The target is a tail assembly protein (the sequence shown may be one domain of it): MTHDVVTIADVRARRWCVSGAREFCRAHQLDWQQFVREGLPCSVMLATGNDMARQLVEDVRKRSASDGR
The starting design is a nanobody, numbered sequentially along the chain: QVQLQESGGGLEQPGGSLRLSCATSGVILSDWVIGWYRQAPGKQRELVATFIGDDDIDYADFVEGRFTISRDNAKNTVYLQMNGLRPEDTAVYYCHANDERRPGSPRDNYWGQGTQVTVSS

Structure prediction before any mutation:
């Protein structure tokens, strides 16, 4: 369950621009403050249709398969 | 144990300045998300400014260049310099931190007790 959430740490792990993530949230009417504090569900990220969101979800699923936590 | 202690709030005139301080313990300022939120009566707590690790600072749009976040790693202290104060800046200001060690780590949010900022109309 906790592995179904994309967080700002996932953005930082790819060394992607944090301001770009903020604009992504604005563009898709997503709660930026929630993203920074708690993350957003993978289903919400995928629903945007955004390619960067899809890649972040893939990262989440890879770490879920290898960590179990 | 994480501890966050705000200070520096007070009463100011429009156009005035205040500097808020957040003394921290148990926080790694260069790695964590750490910064400032505010809450006015009847409103939800909202982001003002935050560090996101070492390289990134995020300011809310309403800041409009009036506030500057900074930190002193040797003193484990985060600051908010507030210039050009307006009555709508009246709120309780909270220091906030969360531990960002790596993807998949538990994300615990920590809050200070808040410091009141009041800007007369």
């Amino acid at each position: 369950m906790t592995h179904d959430v994309v967080t700002i740490a996932d953005v930082r792990a790819r060394r992607w621009c944090v301001s770009g993530a903020r604009e992504f949230c604005r563009a898709h009417q997503l709660d930026w403050q929630q993203f920074v504090r708690e993350g957003l569900p993978c289903s919400v990220m995928l629903a945007t249709g955004n390619d960067m969101a899809r890649q972040l979800v893939e990262d989440v699923r890879k770490r879920s398969a290898s960590d179990g936590r | 144990q994480v501890q966050l202690q705000e200070s520096g709030g007070g009463l100011e005139q429009p156009g005035g300045s205040l500097r808020l301080s957040c003394a921290t313990s148990g926080v790694i300022l260069s790695d964590w998300v750490i910064g400032w939120y505010r809450q006015a009566p009847g409103k939800q707590r909202e982001l003002v400014a935050t560090f996101i690790g070492d390289d990134d600072i995020d300011y809310a749009d309403f800041v409009e260049g009036r506030f500057t976040i900074s930190r002193d790693n040797a003193k484990n202290t985060v600051y908010l310099q507030m210039n050009g104060l307006r009555p709508e800046d009246t709120a309780v200001y909270y220091c906030h931190a969360n531990d960002e060690r790596r993807p998949g780590s538990p994300r615990d949010n920590y809050w200070g007790q808040g410091t009141q900022v009041t800007v007369s109309s």

Structures and outcomes alike are computed here: each candidate is judged by what a model predicts for its interface, not by a measured affinity.

## Candidate 1: D54G, E100L, P103S

This candidate carried three mutations: D54G in CDR2, and E100L and P103S in CDR3. The starting design could not be placed on the target with confidence, so what the old residues touched is unknown. Binding to the target was assessed for the triple variant, and it was predicted to bind far more strongly than the parent. All three mutations were carried forward. In the new model, L100 packed against the target's T7 and E38, while G54 lightly touched R12 and S103 lightly touched R63. One plausible contributor is that E100L removed a negative charge from the neighborhood of the target's acidic E38, but the three effects were not separated.

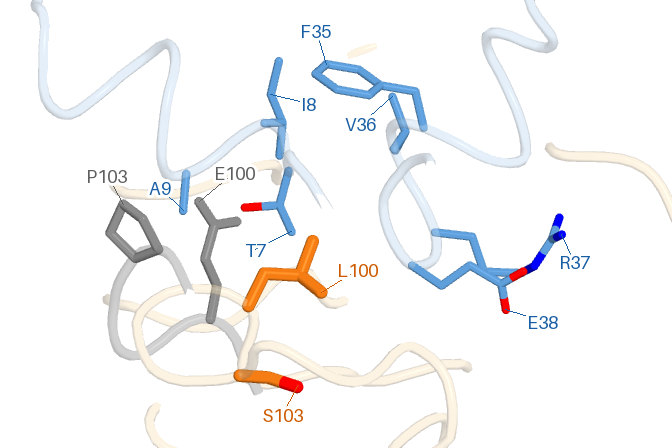
E100L and P103S, with the old side chains in gray, the new ones in orange and target residues, including T7, R37 and E38, in blue. Throughout, dashed lines are the polar contacts of just the one model drawn; the text follows the consensus of the predictions, so the two can differ.

## Candidate 2: N109Y

N109 sits late in CDR3, where it hydrogen-bonded to the target's E38. The mutation replaced its small amide with a large aromatic ring. With N109Y in the binder, the candidate was likely a far poorer binder than the parent, so N109 stayed. The model no longer gave a confident placement, leaving no new contacts to read. Tyrosine is much bulkier than asparagine, and the extra size may not have been accommodated here.

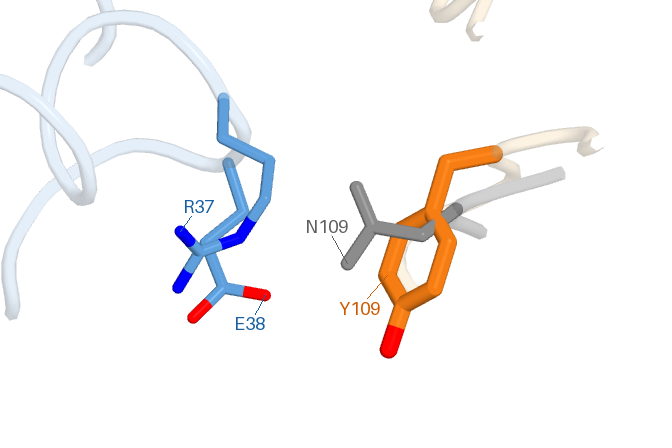
N109Y beside target residues R37 and E38.

## Candidate 3: I52L

I52, in CDR2, packed against I8 and V18 in a greasy part of the target. The mutation kept the side chain hydrophobic and the same size, changing only its branching. Model output for I52L: plainly improved predicted binding to the target. L52 joined the parent. It kept both contacts and added V36, and the binder's D56 now packed against V18 as well. The likely reason is that leucine's shape suited this hydrophobic patch better.

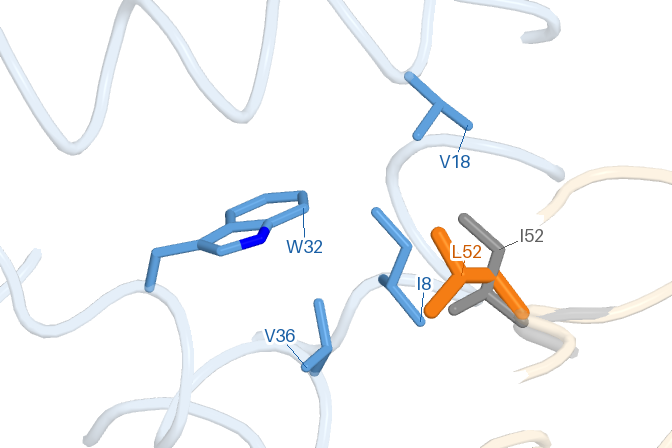
I52L among target residues I8, V18, W32 and V36.

## Candidate 4: H96Y, R102Y, S103M

Three CDR3 residues changed together. H96 packed against the target's R37, R102 made slight contact with R69, and S103 had no lasting contact. Should H96Y, R102Y and S103M be made together, recognition of the target was predicted to deteriorate sharply, and the parent was kept. Neither new tyrosine held a steady contact, and M103 only grazed T2. Elsewhere, N109 lost its hydrogen bond to E38 and W111 its packing on R37. The damage thus reached beyond the mutated positions, but this candidate alone could not say which mutation caused it.

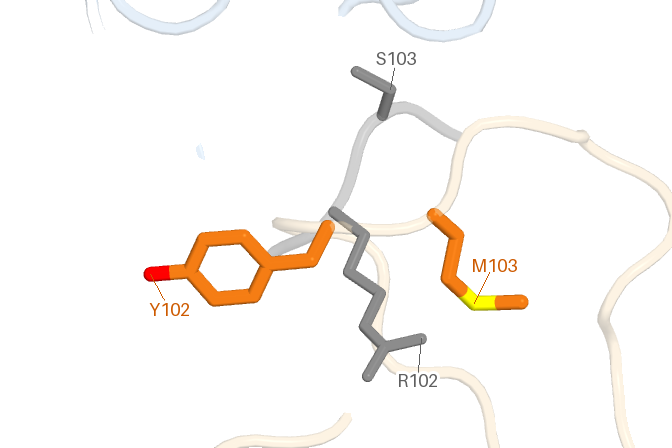
S103M and R102Y, with no target residue close enough to be drawn.

## Candidate 5: P106N

P106, in CDR3, made only slight contact with the target's E38. The mutation exchanged a rigid, nonpolar residue for a polar amide. For P106N, the variant was predicted to bind about as strongly as the parent, which was left unchanged. N106 had no steady contact, although L100 now also packed against the target's R37. A residue that contributes so little contact can probably be changed at little cost, which fits the result.

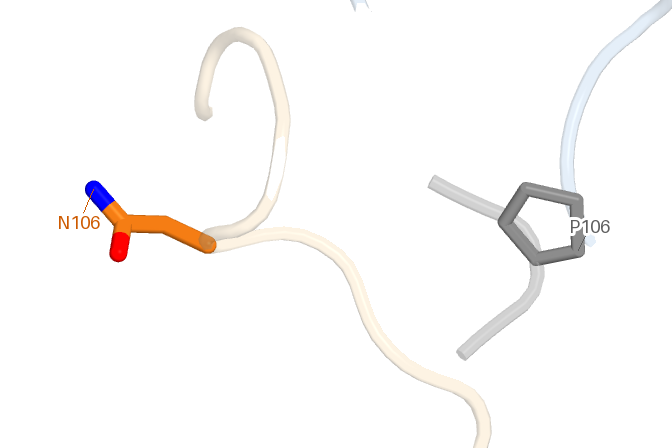
P106N, with no target residue close enough to be drawn.

## Candidate 6: H96Y

Here the CDR3 mutation H96Y was tried alone, again replacing a histidine that packed against the target's R37. H96Y in the binder: likely a far poorer binder than the parent, so H96 stayed. Yet Y96 still packed against R37 and even gained a hydrogen bond to that residue's backbone. The contacts therefore do not explain the predicted loss. What the test does show is that H96Y was enough to cause a large drop without the other two mutations of candidate 4.

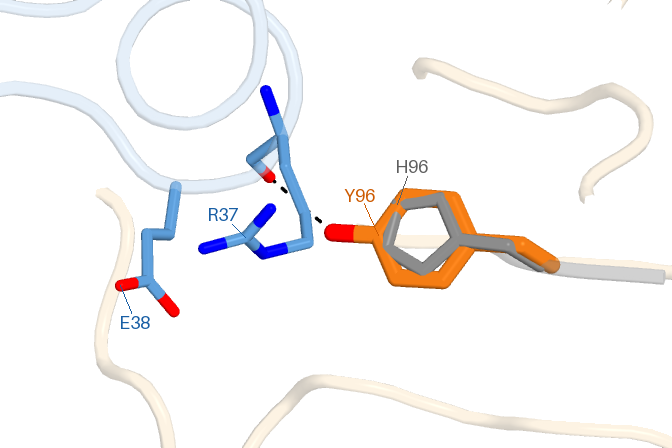
H96Y beside target residues R37 and E38.

## Candidate 7: L52I, N109Q

L52I returned CDR2 position 52 to its earlier isoleucine; L52 packed against the target's I8, V18 and V36. N109Q lengthened a CDR3 side chain that packed against R37 and hydrogen-bonded to E38, while keeping its amide. Model output for L52I with N109Q: severely impaired predicted binding to the target. Neither was adopted. Both new residues kept all the listed contacts of the old ones, so the contacts do not account for the drop. Candidate 3 had already favored leucine over isoleucine; the longer glutamine may have added a cost of its own, but it was not tested alone.

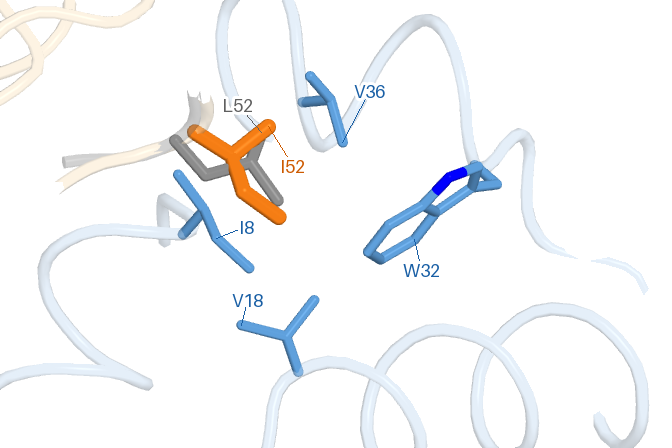
L52I among target residues I8, V18, W32 and V36.

## Candidate 8: N98Q, L100F, N109F

All three mutations lay in CDR3. N98 hydrogen-bonded to the backbone of the target's R37, L100 packed against T7 and E38, and N109 packed against R37 and hydrogen-bonded to E38. Should N98Q, L100F and N109F be made, recognition of the target was predicted to deteriorate greatly; the parent stood. The binder settled differently on the target. Q98 now hydrogen-bonded to T7, F100 packed on A9 and R12, and F109 packed on T7, R37 and E38. Y37 and H96 gained hydrogen bonds to R37's backbone, but L52 lost I8, and D56 lost both its salt bridge with R12 and its packing on V18. The bulkier side chains may have forced the shift, though no single mutation can be blamed.

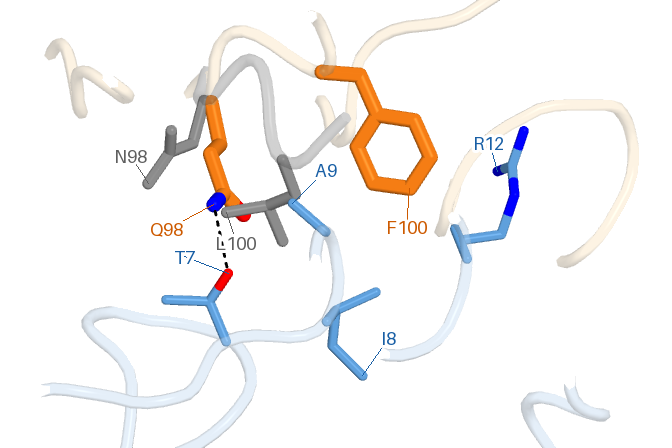
L100F and N98Q near target residues T7, I8, A9 and R12.

## Candidate 9: L100V, P106L

In CDR3, L100 packed against the target's T7 and E38, and P106 lightly touched E38. L100V shortened one hydrophobic side chain, while P106L introduced another. Binding was assessed for the double variant, which was predicted to bind more strongly than the parent, by a plain margin. Both mutations were carried forward. V100 still packed against T7 and now hydrogen-bonded to it through its own backbone; L106 had no steady contact. The smaller valine may have let the loop sit closer to T7, but the two mutations were not tested apart.

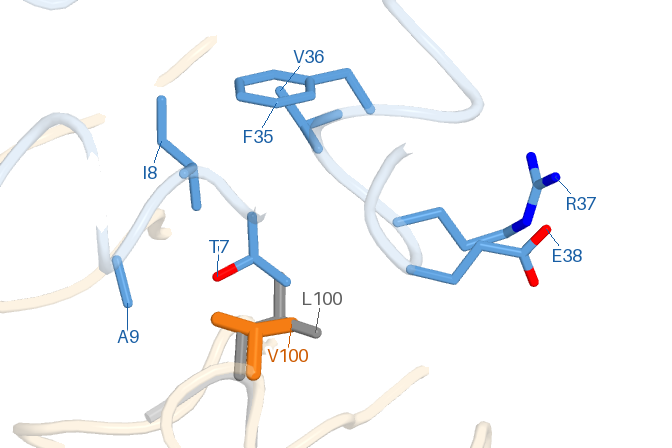
L100V among target residues including T7, R37 and E38.

## Candidate 10: L52I, Y59T, N109Y

Two CDR2 mutations joined one in CDR3. L52 packed against the target's I8, V18 and V36, Y59 barely reached R22, and N109 hydrogen-bonded to E38. L52I, Y59T and N109Y in the binder: likely a far poorer binder than the parent, which was retained. I52 and T59 kept the contacts of the residues they replaced, but Y109 packed against E38 without the hydrogen bond. Losing that polar contact is a reasonable suspect, especially as N109Y alone had fared badly in candidate 2.

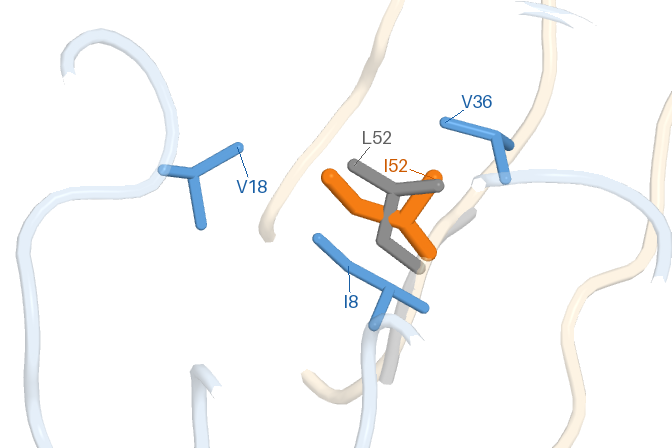
L52I among target residues I8, V18 and V36.

## Candidate 11: V33F

V33, in CDR1, made light contact with the target's I8 and V36. The mutation kept the position hydrophobic but put a much larger aromatic ring there. Model output for V33F: severely impaired predicted binding to the target, and V33 was kept. No confident placement came back, so the new contacts cannot be described. The ring was probably too large for this spot.

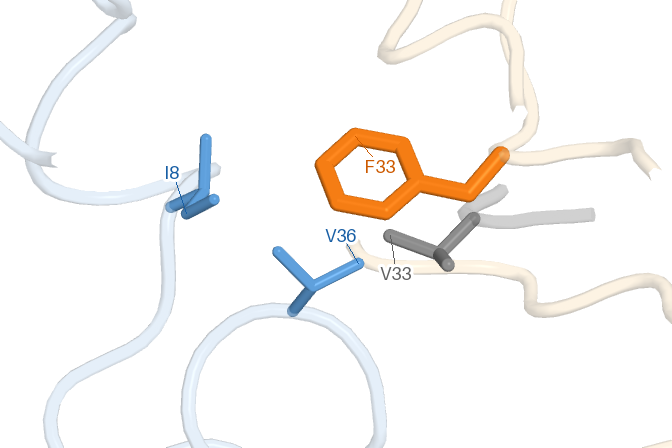
V33F beside target residues I8 and V36.

## Candidate 12: D58V, L106W

D58, in CDR2, formed a salt bridge with the target's R22, and also hydrogen-bonded to and packed against W32. L106, in CDR3, had no steady contact. Should D58V and L106W be made, recognition of the target was predicted to continue nearly unaltered, and the parent remained. V58 only grazed V18 and W32, having no charge to offer R22. Meanwhile W106 packed against the target's H3, and the binder's S103 hydrogen-bonded to S64. These gains may have offset the loss at position 58.

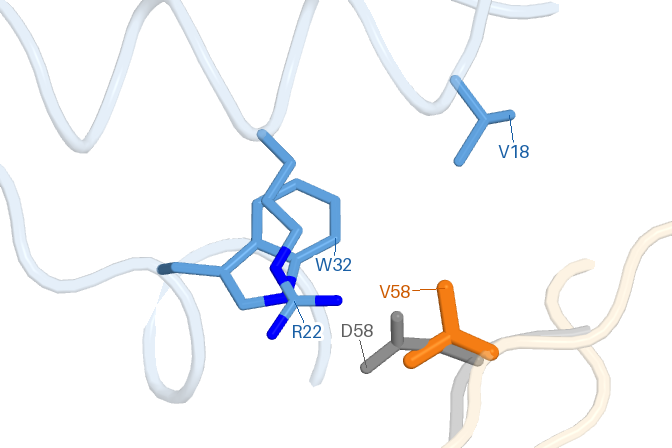
D58V near target residues V18, R22 and W32.

## Candidate 13: V33T, R102Y, L106I

V33, in CDR1, lightly touched the target's I8 and V36. In CDR3, R102 lightly touched R63 and L106 had no steady contact. Binding was assessed for V33T, R102Y and L106I together, and the variant was predicted to bind less strongly than the parent, by a plain margin. None was adopted. T33 still made only light contacts, now including R37, while Y102 and I106 held none. Threonine is close to valine in size but more polar, which may suit the greasy I8 and V36 less well, though the three effects remain mixed.

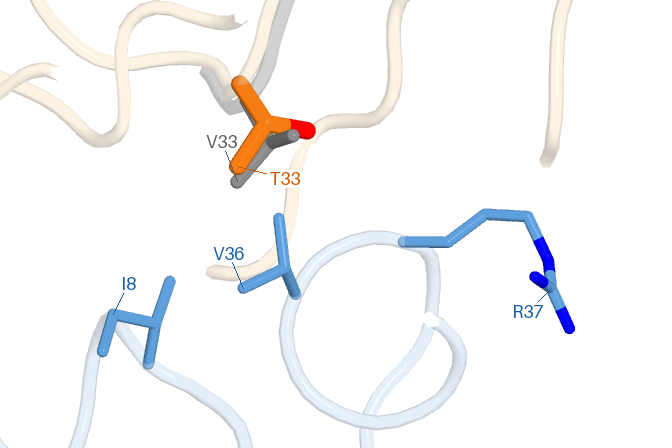
V33T near target residues I8, V36 and R37.

## Candidate 14: L52M, R101S, S103Y

L52, in CDR2, packed against the target's I8, V18 and V36. In CDR3, R101 lightly touched A9 and R63, and S103 hydrogen-bonded to R63. L52M, R101S and S103Y in the binder: likely a far poorer binder than the parent, which was kept. The model gave no dependable placement, so there are no new contacts to compare. The mutations disturbed both CDR2 and CDR3, and nothing here separates them.

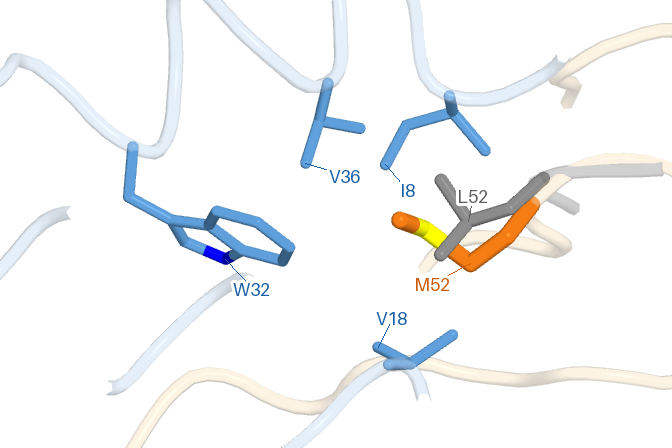
L52M among target residues I8, V18, W32 and V36.

## Candidate 15: G54A, Y59E, N109Y

In CDR2, G54 lightly touched the target's R12 and Y59 lightly touched R22. In CDR3, N109 hydrogen-bonded to E38. Model output for G54A, Y59E and N109Y: severely impaired predicted binding to the target. The parent stayed as it was. Again there was no confident placement to examine. N109Y had been costly by itself in an earlier parent, so it may account for much of this, leaving G54A and Y59E unjudged.

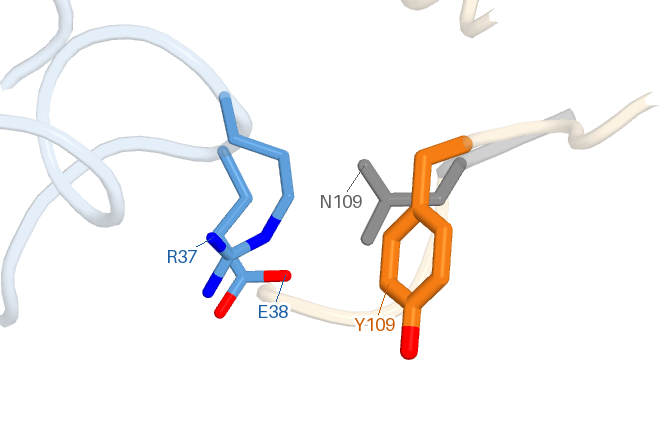
N109Y beside target residues R37 and E38.

## Candidate 16: D56E, V100L, L106P

D56, in CDR2, formed a salt bridge with the target's R12 and packed against V18. In CDR3, V100 packed against T7 and hydrogen-bonded to it through its backbone, while L106 had no steady contact. Should D56E, V100L and L106P be made, recognition of the target was predicted to deteriorate plainly; the parent was kept. E56 retained V18 but lost the salt bridge, L100 packed on T7 and E38 without the backbone hydrogen bond, and P106 grazed E38. Since V100L and L106P simply undid candidate 9, a loss was likely even without D56E, whose own effect stays unclear.

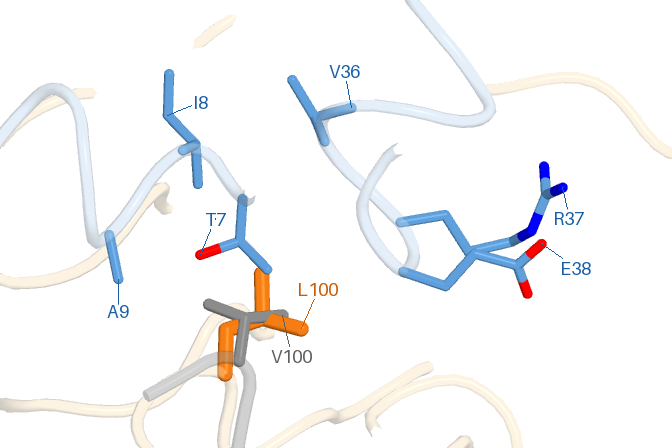
V100L among target residues including T7, R37 and E38.

## What this target favors

The best design overall was the one from candidate 9, predicted to bind far better than the start. It carried I52L, D54G, E100V, P103S and P106L: QVQLQESGGGLEQPGGSLRLSCATSGVILSDWVIGWYRQAPGKQRELVATFLGGDDIDYADFVEGRFTISRDNAKNTVYLQMNGLRPEDTAVYYCHANDVRRSGSLRDNYWGQGTQVTVSS

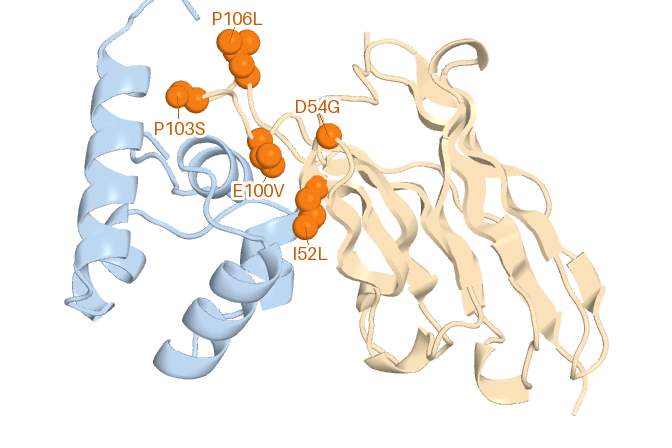
The whole final complex, with the target in pale blue, the binder in pale orange and the side chains that differ from the start as orange spheres.

The predictions favor a hydrophobic center edged with polar and charged contacts. At position 52, leucine meets the target's I8, V18 and V36, and was favored over isoleucine in a direct comparison. Position 33 is best left as valine: phenylalanine alone was very costly, and threonine came with a loss in a mixed candidate. At position 100, a modest hydrophobic residue suits T7, with valine appearing better than leucine, though position 106 always changed alongside it.

Around the target's R37 and E38, the predictions favor keeping H96 and N109. Tyrosine failed alone at each, and glutamine and phenylalanine at 109 appeared only in candidates that fared much worse. N98 also contacts R37, but was changed only in a mixed candidate.

The target's arginines invite acidic partners: D56 pairs with R12, and D58 and D61 with R22. Still, D58V was tolerated alongside L106W, so that pairing may be replaceable. R107 pairs with the target's acidic D4. Position 106 seems forgiving. Above all, the predictions advise against adding bulk at 33 or 109, and against judging a mutation by its contacts alone, since H96Y kept its packing and still fared badly.